Researcher: This site sets exposed hydrophobic side chains among charged and polar ones, so a binder has to cover a greasy patch while accommodating the charges around it. The target is a response regulator from Cytophagales, and the binder is a helical miniprotein of 64 residues.

Target: MPQIKNVLLVDDDSASNFIAQRLLKKVNSIEHISTTLNGKEALDFVEKHQGQDTYPDLILLDINMPVMNGFEFLEHFQRFSFSGPVRIVLLTSSISPKDVETASLYNIGEFINKPLTADKVQQLVLGA

Starting binder: QRRRRYRQYRRLARRVRAYIARAAREFARNGPSPRAVRRFLREMREILADIRYLIARARRRRQQ

Predicted starting complex, target first:
């Protein structure tokens, strides 16, 4: 079971990103936490880090974002053959049945309702 | 640039406080345990203290 080492936060909400960073910093295995504000920045990040030790092990992905939303990110990410194993968890303020159905098309079954908390981070780290 | 960082951190503090207020209302509706709520609020207080430190640091640099 791989430990979480590199986390990419994808969320246009700066408060959410800041809180998540502070909570995740408490996890001993996590070495790098990076933030991006939309799906396009996240795509650029994973392309830049492909084949490097900094490539994300975990992506916490918000659905509703400007420029490129979370599902648009997943569509592009899914098409790239250069991706290593990456665990993707949708971190969102509202989970609708339609969002669950759409996420299943990308084989995503992990969701966390905002707010992120230390208890939820612990569950995330233990999940595998 | 110093004034931009100071204002950015102050804006972040307001956004984080608003985020916490929404989360507290959600906890009241969904009924997490009182212990879990206290733990969450303690965590949020620590996070706000970190932002206050960043604001204070940016203020000193602005005066230089």
């Amino acid at each position: 079971m791989p430990q979480i080492k590199n986390v990419l936060l994808v969320d246009d909400d700066s408060a959410s990103n800041f809180i998540a960073q502070r909570l995740l910093k408490k996890v001993n295995s996590i070495e790098h936490i990076s933030t991006t504000l939309n799906g396009k920045e996240a795509l650029d990040f994973v392309e830049k880090h492909q084949g490097q030790d900094t490539y994300p092990d975990l992506i916490l992905l918000d659905i509703n974002m400007p420029v490129m939303n979370g599902f648009e990110f997943l569509e592009h990410f899914q098409r790239f053959s250069f991706s290593g194993p990456v665990r993707i968890v949708l971190l969102t303020s509202s989970i609708s049945p339609k969002d669950v159905e759409t996420a299943s098309l990308y084989n995503i079954g992990e969701f966390i309702n905002k707010p992120l908390t230390a208890d939820k981070v612990q569950q995330l780290v233990l999940g595998a | 640039q110093r004034r931009r960082r100071y204002r950015q951190y102050r804006r972040l503090a307001r956004r984080v406080r608003a985020y916490i207020a929404r989360a507290a209302r959600e906890f009241a509706r969904n009924g997490p345990s009182p212990r879990a709520v206290r733990r969450f609020l303690r965590e949020m207080r620590e996070i706000l203290a970190d932002i206050r430190y960043l604001i204070a640091r940016a203020r000193r640099r602005r005066q230089q």

Modeller: Every structure and outcome here is a computed prediction, not an experimental measurement. The binder's two helices lie across a target helix bearing F18, I19, R22 and K26, and reach a neighbouring stretch from P115 to D119. Each mutant is compared with the working design, initially this starting sequence.

Researcher: Is R15T+A36N predicted to be the better binder?

Modeller: No, predicted much worse. In the binder's first helix, R15 forms a salt bridge with target D13 and a hydrogen bond to target S14. Threonine only rests against target A15. Position 36, in the second helix, grazes target D119 either way, and binder L54 loses target F18. With both substitutions made together, neither can be singled out.

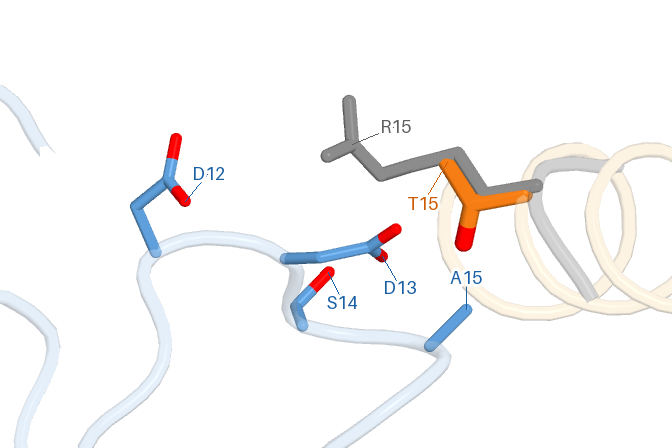
R15T near target D13, S14 and A15, with the old side chain gray, the new one orange and target residues blue. In every panel, a dashed line is a polar contact in that particular model; the description keeps to bonds found in a majority of the models.

Researcher: Would you class M44R as affinity-enhancing, affinity-reducing or neutral?

Modeller: Strongly affinity-reducing, by prediction. M44, in the binder's second helix, lies against target I19. With arginine there, the complex has no reliable predicted arrangement, so I cannot describe new contacts. Burying a charge against isoleucine is a likely cost.

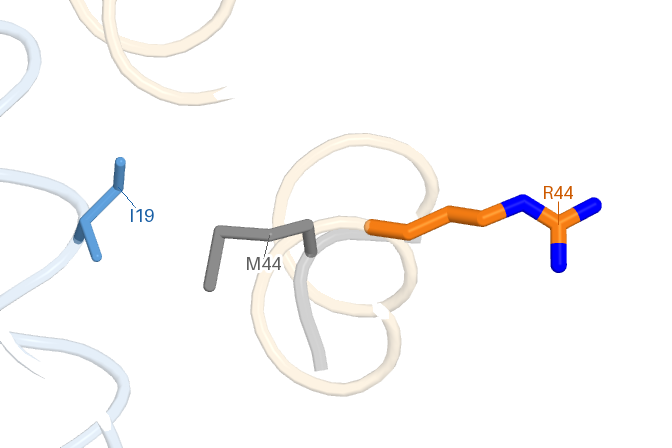
M44R beside target I19, with the mutant laid onto the earlier design's pose.

Researcher: What is your verdict on Y19W: a help, a hindrance or neither?

Modeller: A large predicted hindrance. Y19, in the binder's first helix, nestles among target A15, S16, I19 and P115, linking both parts of the site. The tryptophan mutant cannot be placed with confidence. Its larger ring system may simply not fit that space.

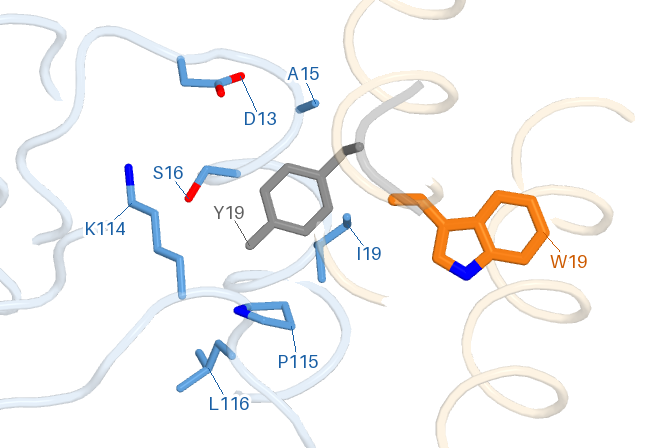
Y19W among target A15, S16, I19 and P115, with the mutant laid onto the earlier design's pose.

Researcher: Is F40Y expected to bind better?

Modeller: Yes, predicted better, and it becomes the working design. Both rings, projecting from the binder's second helix, sit against target P115 and T117. The added hydroxyl might suit this partly polar loop, but the unchanged contacts do not explain the gain.

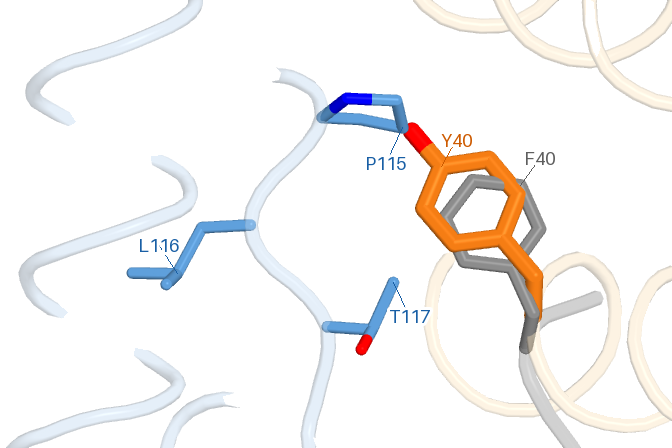
F40Y beside target P115, L116 and T117.

Researcher: How would you classify L54D?

Modeller: Affinity-reducing in the prediction. L54, further along the binder's second helix, covers target F18. Aspartate gives that up and forms a salt bridge with target R22. I infer that the new ion pair does not repay the lost hydrophobic contact, so leucine stays.

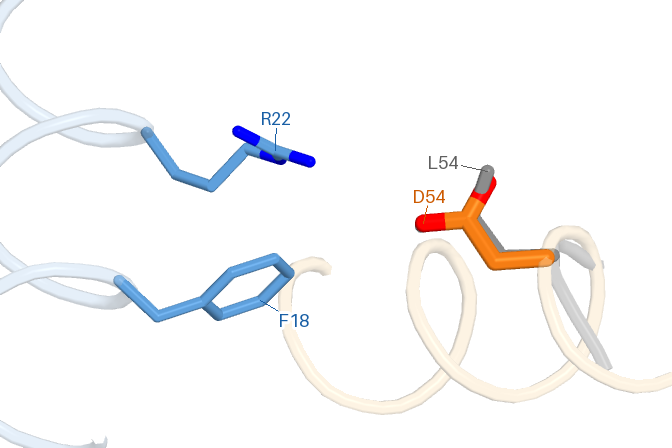
L54D with target F18 and R22.

Researcher: Does R15A help, hinder or do neither?

Modeller: Neither, as modelled, so arginine stays. In the current working design, binder R15 only brushes target S14 and A15, and alanine still brushes A15. The long side chain seems dispensable here. That cautions against blaming the R15T+A36N result on losing arginine alone, although the background differs.

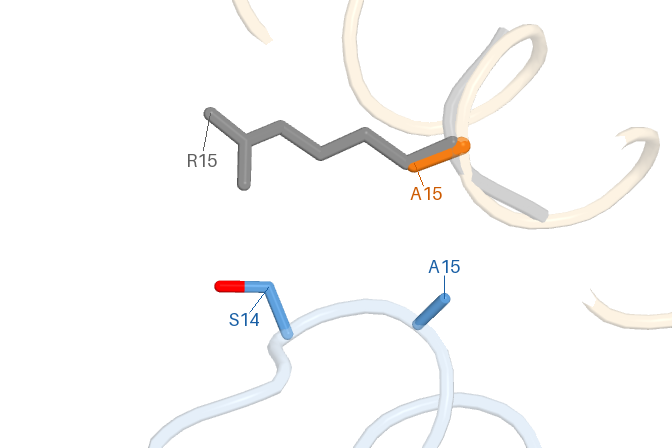
R15A next to target S14 and A15.

Researcher: Is F27M+I47V predicted to improve binding?

Modeller: Yes, predicted better, and both substitutions join Y40 in the working design. In the binder's first helix, methionine keeps phenylalanine's contact with target P115. In the second, valine retains isoleucine's contacts with target F18 and R22 but no longer reaches I19. Slimmer side chains may let the helices settle more comfortably, though the contacts show no clear cause and neither substitution can take the credit alone.

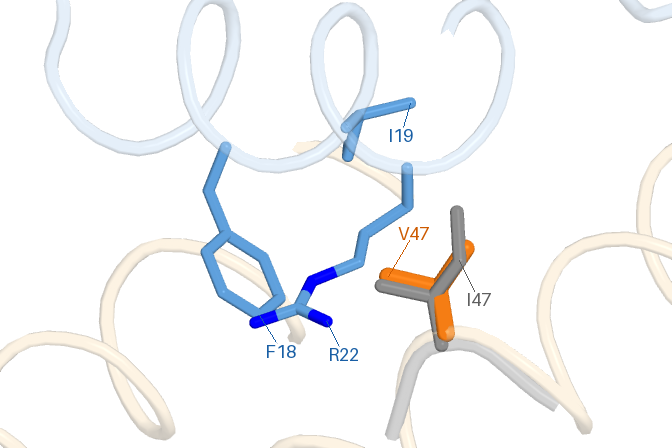
I47V with target F18, I19 and R22.

Researcher: Which class does E46L fall into?

Modeller: Neutral for predicted affinity, so it is not kept. E46, in the binder's second helix, forms a salt bridge with target K26, whereas leucine hardly reaches that lysine. The pair may contribute little because water competes well for exposed charges.

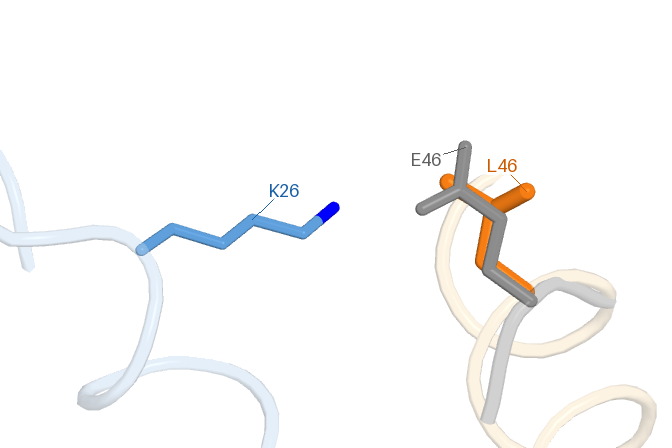
E46L beside target K26.

Researcher: And your verdict on D50A?

Modeller: A major hindrance to predicted binding. D50, a turn further along the same binder helix, both lies against target R22 and forms a salt bridge with it. Alanine makes no lasting contact with the target. This pair probably matters because it combines charge attraction with close packing, right beside the hydrophobic patch.

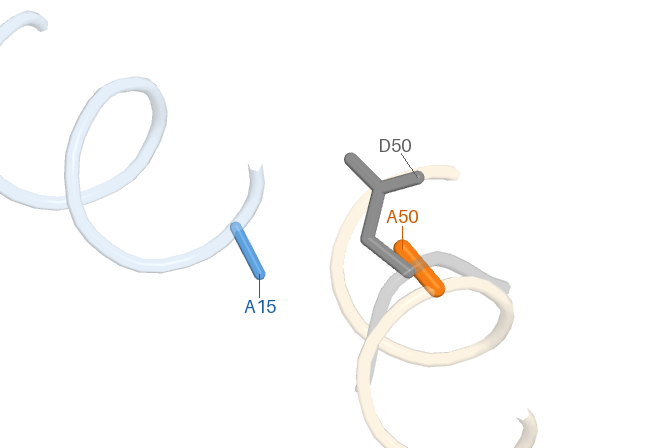
D50A with target A15 drawn, and the old binder laid onto the new pose.

Researcher: Does Y40Q come out as the better binder?

Modeller: No, predicted far worse. Binder Y40 rests on target P115 and T117. Glutamine keeps T117 and adds a hydrogen bond to target D119, but lets go of P115. Elsewhere, binder L12, Y19 and M27 lose target S14, D13 and P115, respectively. Since phenylalanine and tyrosine both reach the proline, an aromatic ring here probably helps seat the whole binder.

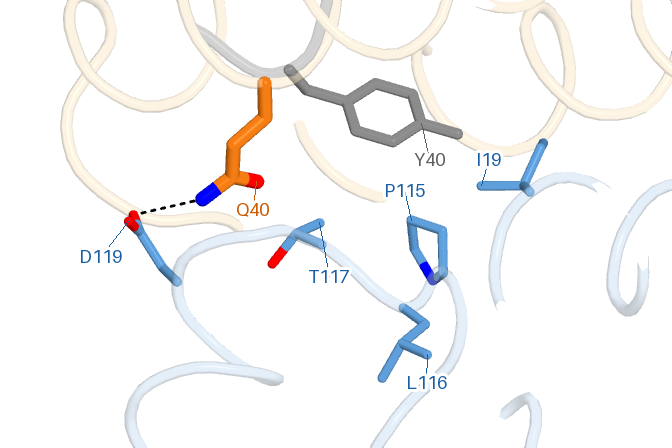
Y40Q among target P115, T117 and D119.

Researcher: Is E43D enhancing, reducing or neutral?

Modeller: Predicted neutral, so glutamate stays. E43, in the binder's second helix, lies against target A118 and hydrogen-bonds to its backbone, while sitting near the like charge of target D119. The shorter aspartate only skims A118. Lost contact and eased repulsion may offset each other.

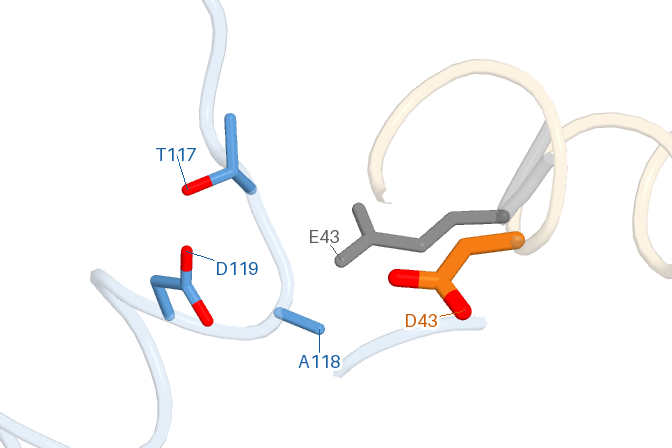
E43D near target T117, A118 and D119.

Researcher: Would E26K+I51A be a help or a hindrance, or neither?

Modeller: Neither, in the prediction, and the pair is not adopted. E26, in the binder's first helix, has no consistent partner on the target. Lysine there hydrogen-bonds to target N113 and to the backbones of S93 and K114. In the second helix, alanine at 51 still contacts target F18, as isoleucine does, and binder M44 gains target L23. Gains and losses could be cancelling.

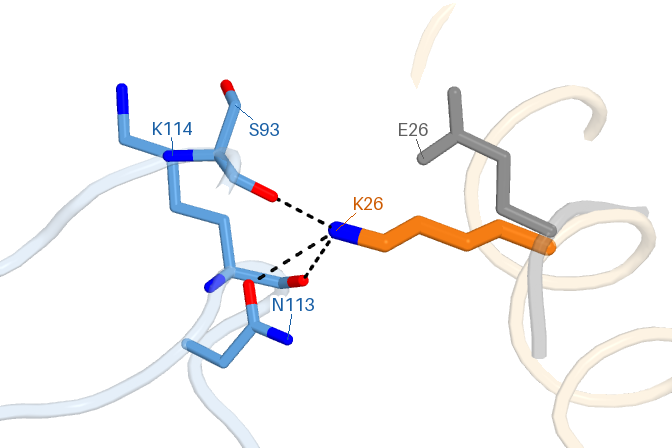
E26K with target S93, N113 and K114.

Researcher: Is E26K by itself predicted to bind better?

Modeller: No, predicted comparable, so the working design is unchanged. Lysine again replaces an unengaged glutamate and reaches target S93, N113 and K114. The cost of immobilizing and desolvating it may consume what those hydrogen bonds offer. Read together, the two mutants also suggest that I51A has little effect, at least alongside E26K.

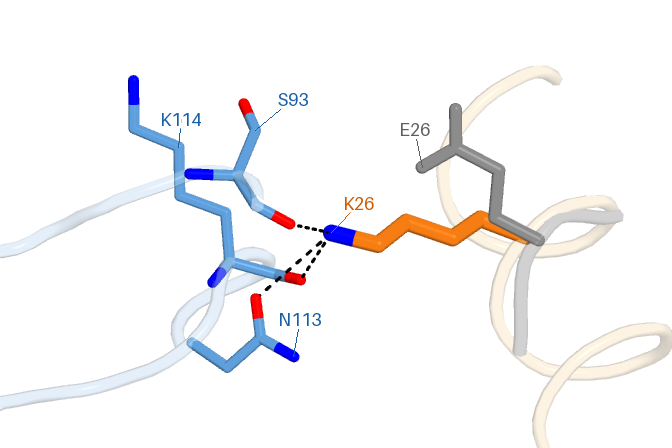
E26K alone, with target S93, N113 and K114.

Researcher: How do you classify E46F?

Modeller: Neutral as computed, and not carried forward. Binder E46's salt bridge with target K26 goes, the ring finds no stable partner, and binder M27 loses target P115. As with leucine at this position, the salt bridge appears expendable, and a hydrophobic replacement brings no evident benefit.

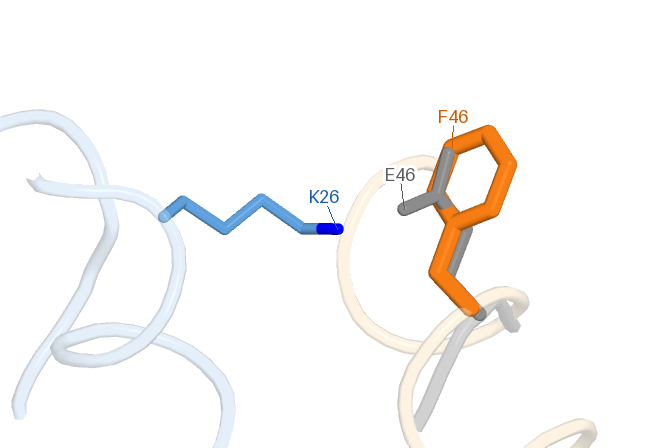
E46F beside target K26.

Researcher: What is the verdict on R39E: help, hindrance or neither?

Modeller: Neither, really, for predicted binding, so arginine stays. R39, in the binder's second helix, forms a salt bridge with target D119. Glutamate has no persistent target contact, while binder M44 picks up target L23. Tolerance of a charge reversal suggests a peripheral position, where the side chain can turn toward water.

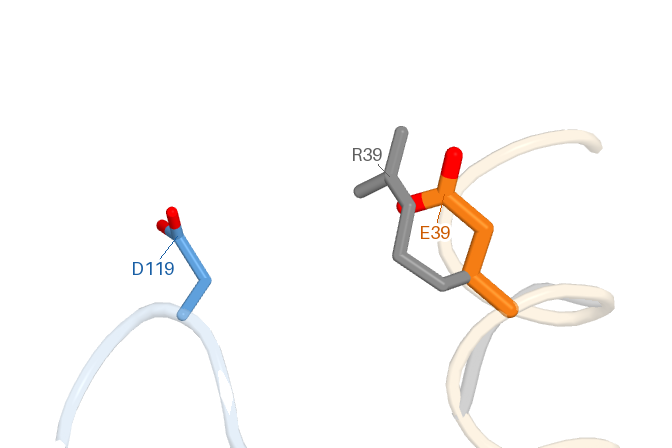
R39E near target D119.

Researcher: Is E43K expected to be the better binder?

Modeller: No, predicted much worse. Binder E43's packing and backbone hydrogen bond at target A118 disappear, and lysine finds no regular partner despite the opposite charge of target D119. The binder shifts, its M27 leaving target P115 and its E46 parting from target K26. Aspartate is tolerated without the hydrogen bond, so that loss alone is an unlikely cause. Target A118 begins a helix, where exposed backbone NH groups may welcome an acid and disfavor lysine.

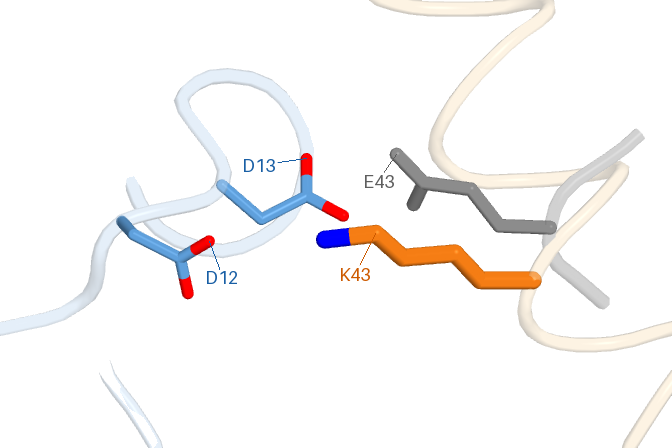
E43K with target D12 and D13 drawn, and the old binder laid onto the new pose.

Researcher: Which design comes out best overall?

Modeller: The one carrying F27M+F40Y+I47V. It is predicted to bind better than the starting design, with a confidently modelled interface.

Final binder: QRRRRYRQYRRLARRVRAYIARAAREMARNGPSPRAVRRYLREMREVLADIRYLIARARRRRQQ

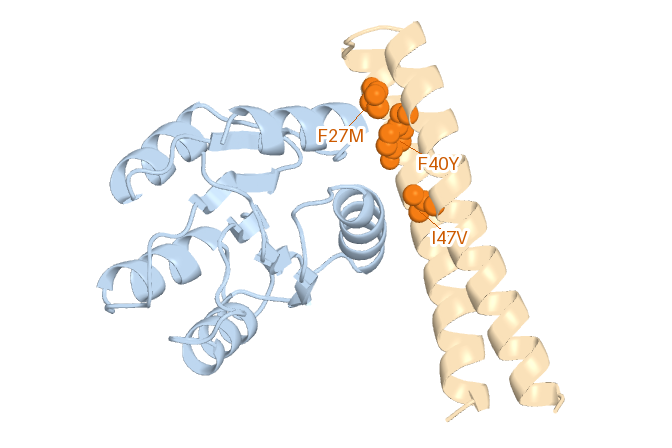
The final complex, with the target pale blue, the binder pale orange and side chains that differ from the start as orange spheres.

Researcher: So what does this target want from a binder?

Modeller: The predictions favor close-fitting hydrophobic cover over target F18, I19 and P115. On the binder, that means tyrosine rather than tryptophan at 19, an aromatic ring at 40, preferably tyrosine, methionine rather than arginine at 44, and leucine rather than aspartate at 54. Methionine at 27 and valine at 47 are favored as a pair. Binder L12, V16 and A23 add to this surface, though no mutant probes them.

Among the binder's charges, the predictions favor keeping D50 against target R22 and an acid at 43 beside target A118. Positions 26, 39 and 46 are more forgiving, and alanine appears tolerable at 15 and 51. They argue against R15T+A36N together, lysine at 43, and giving up hydrophobic packing at the heart of the site for a new hydrogen bond or salt bridge.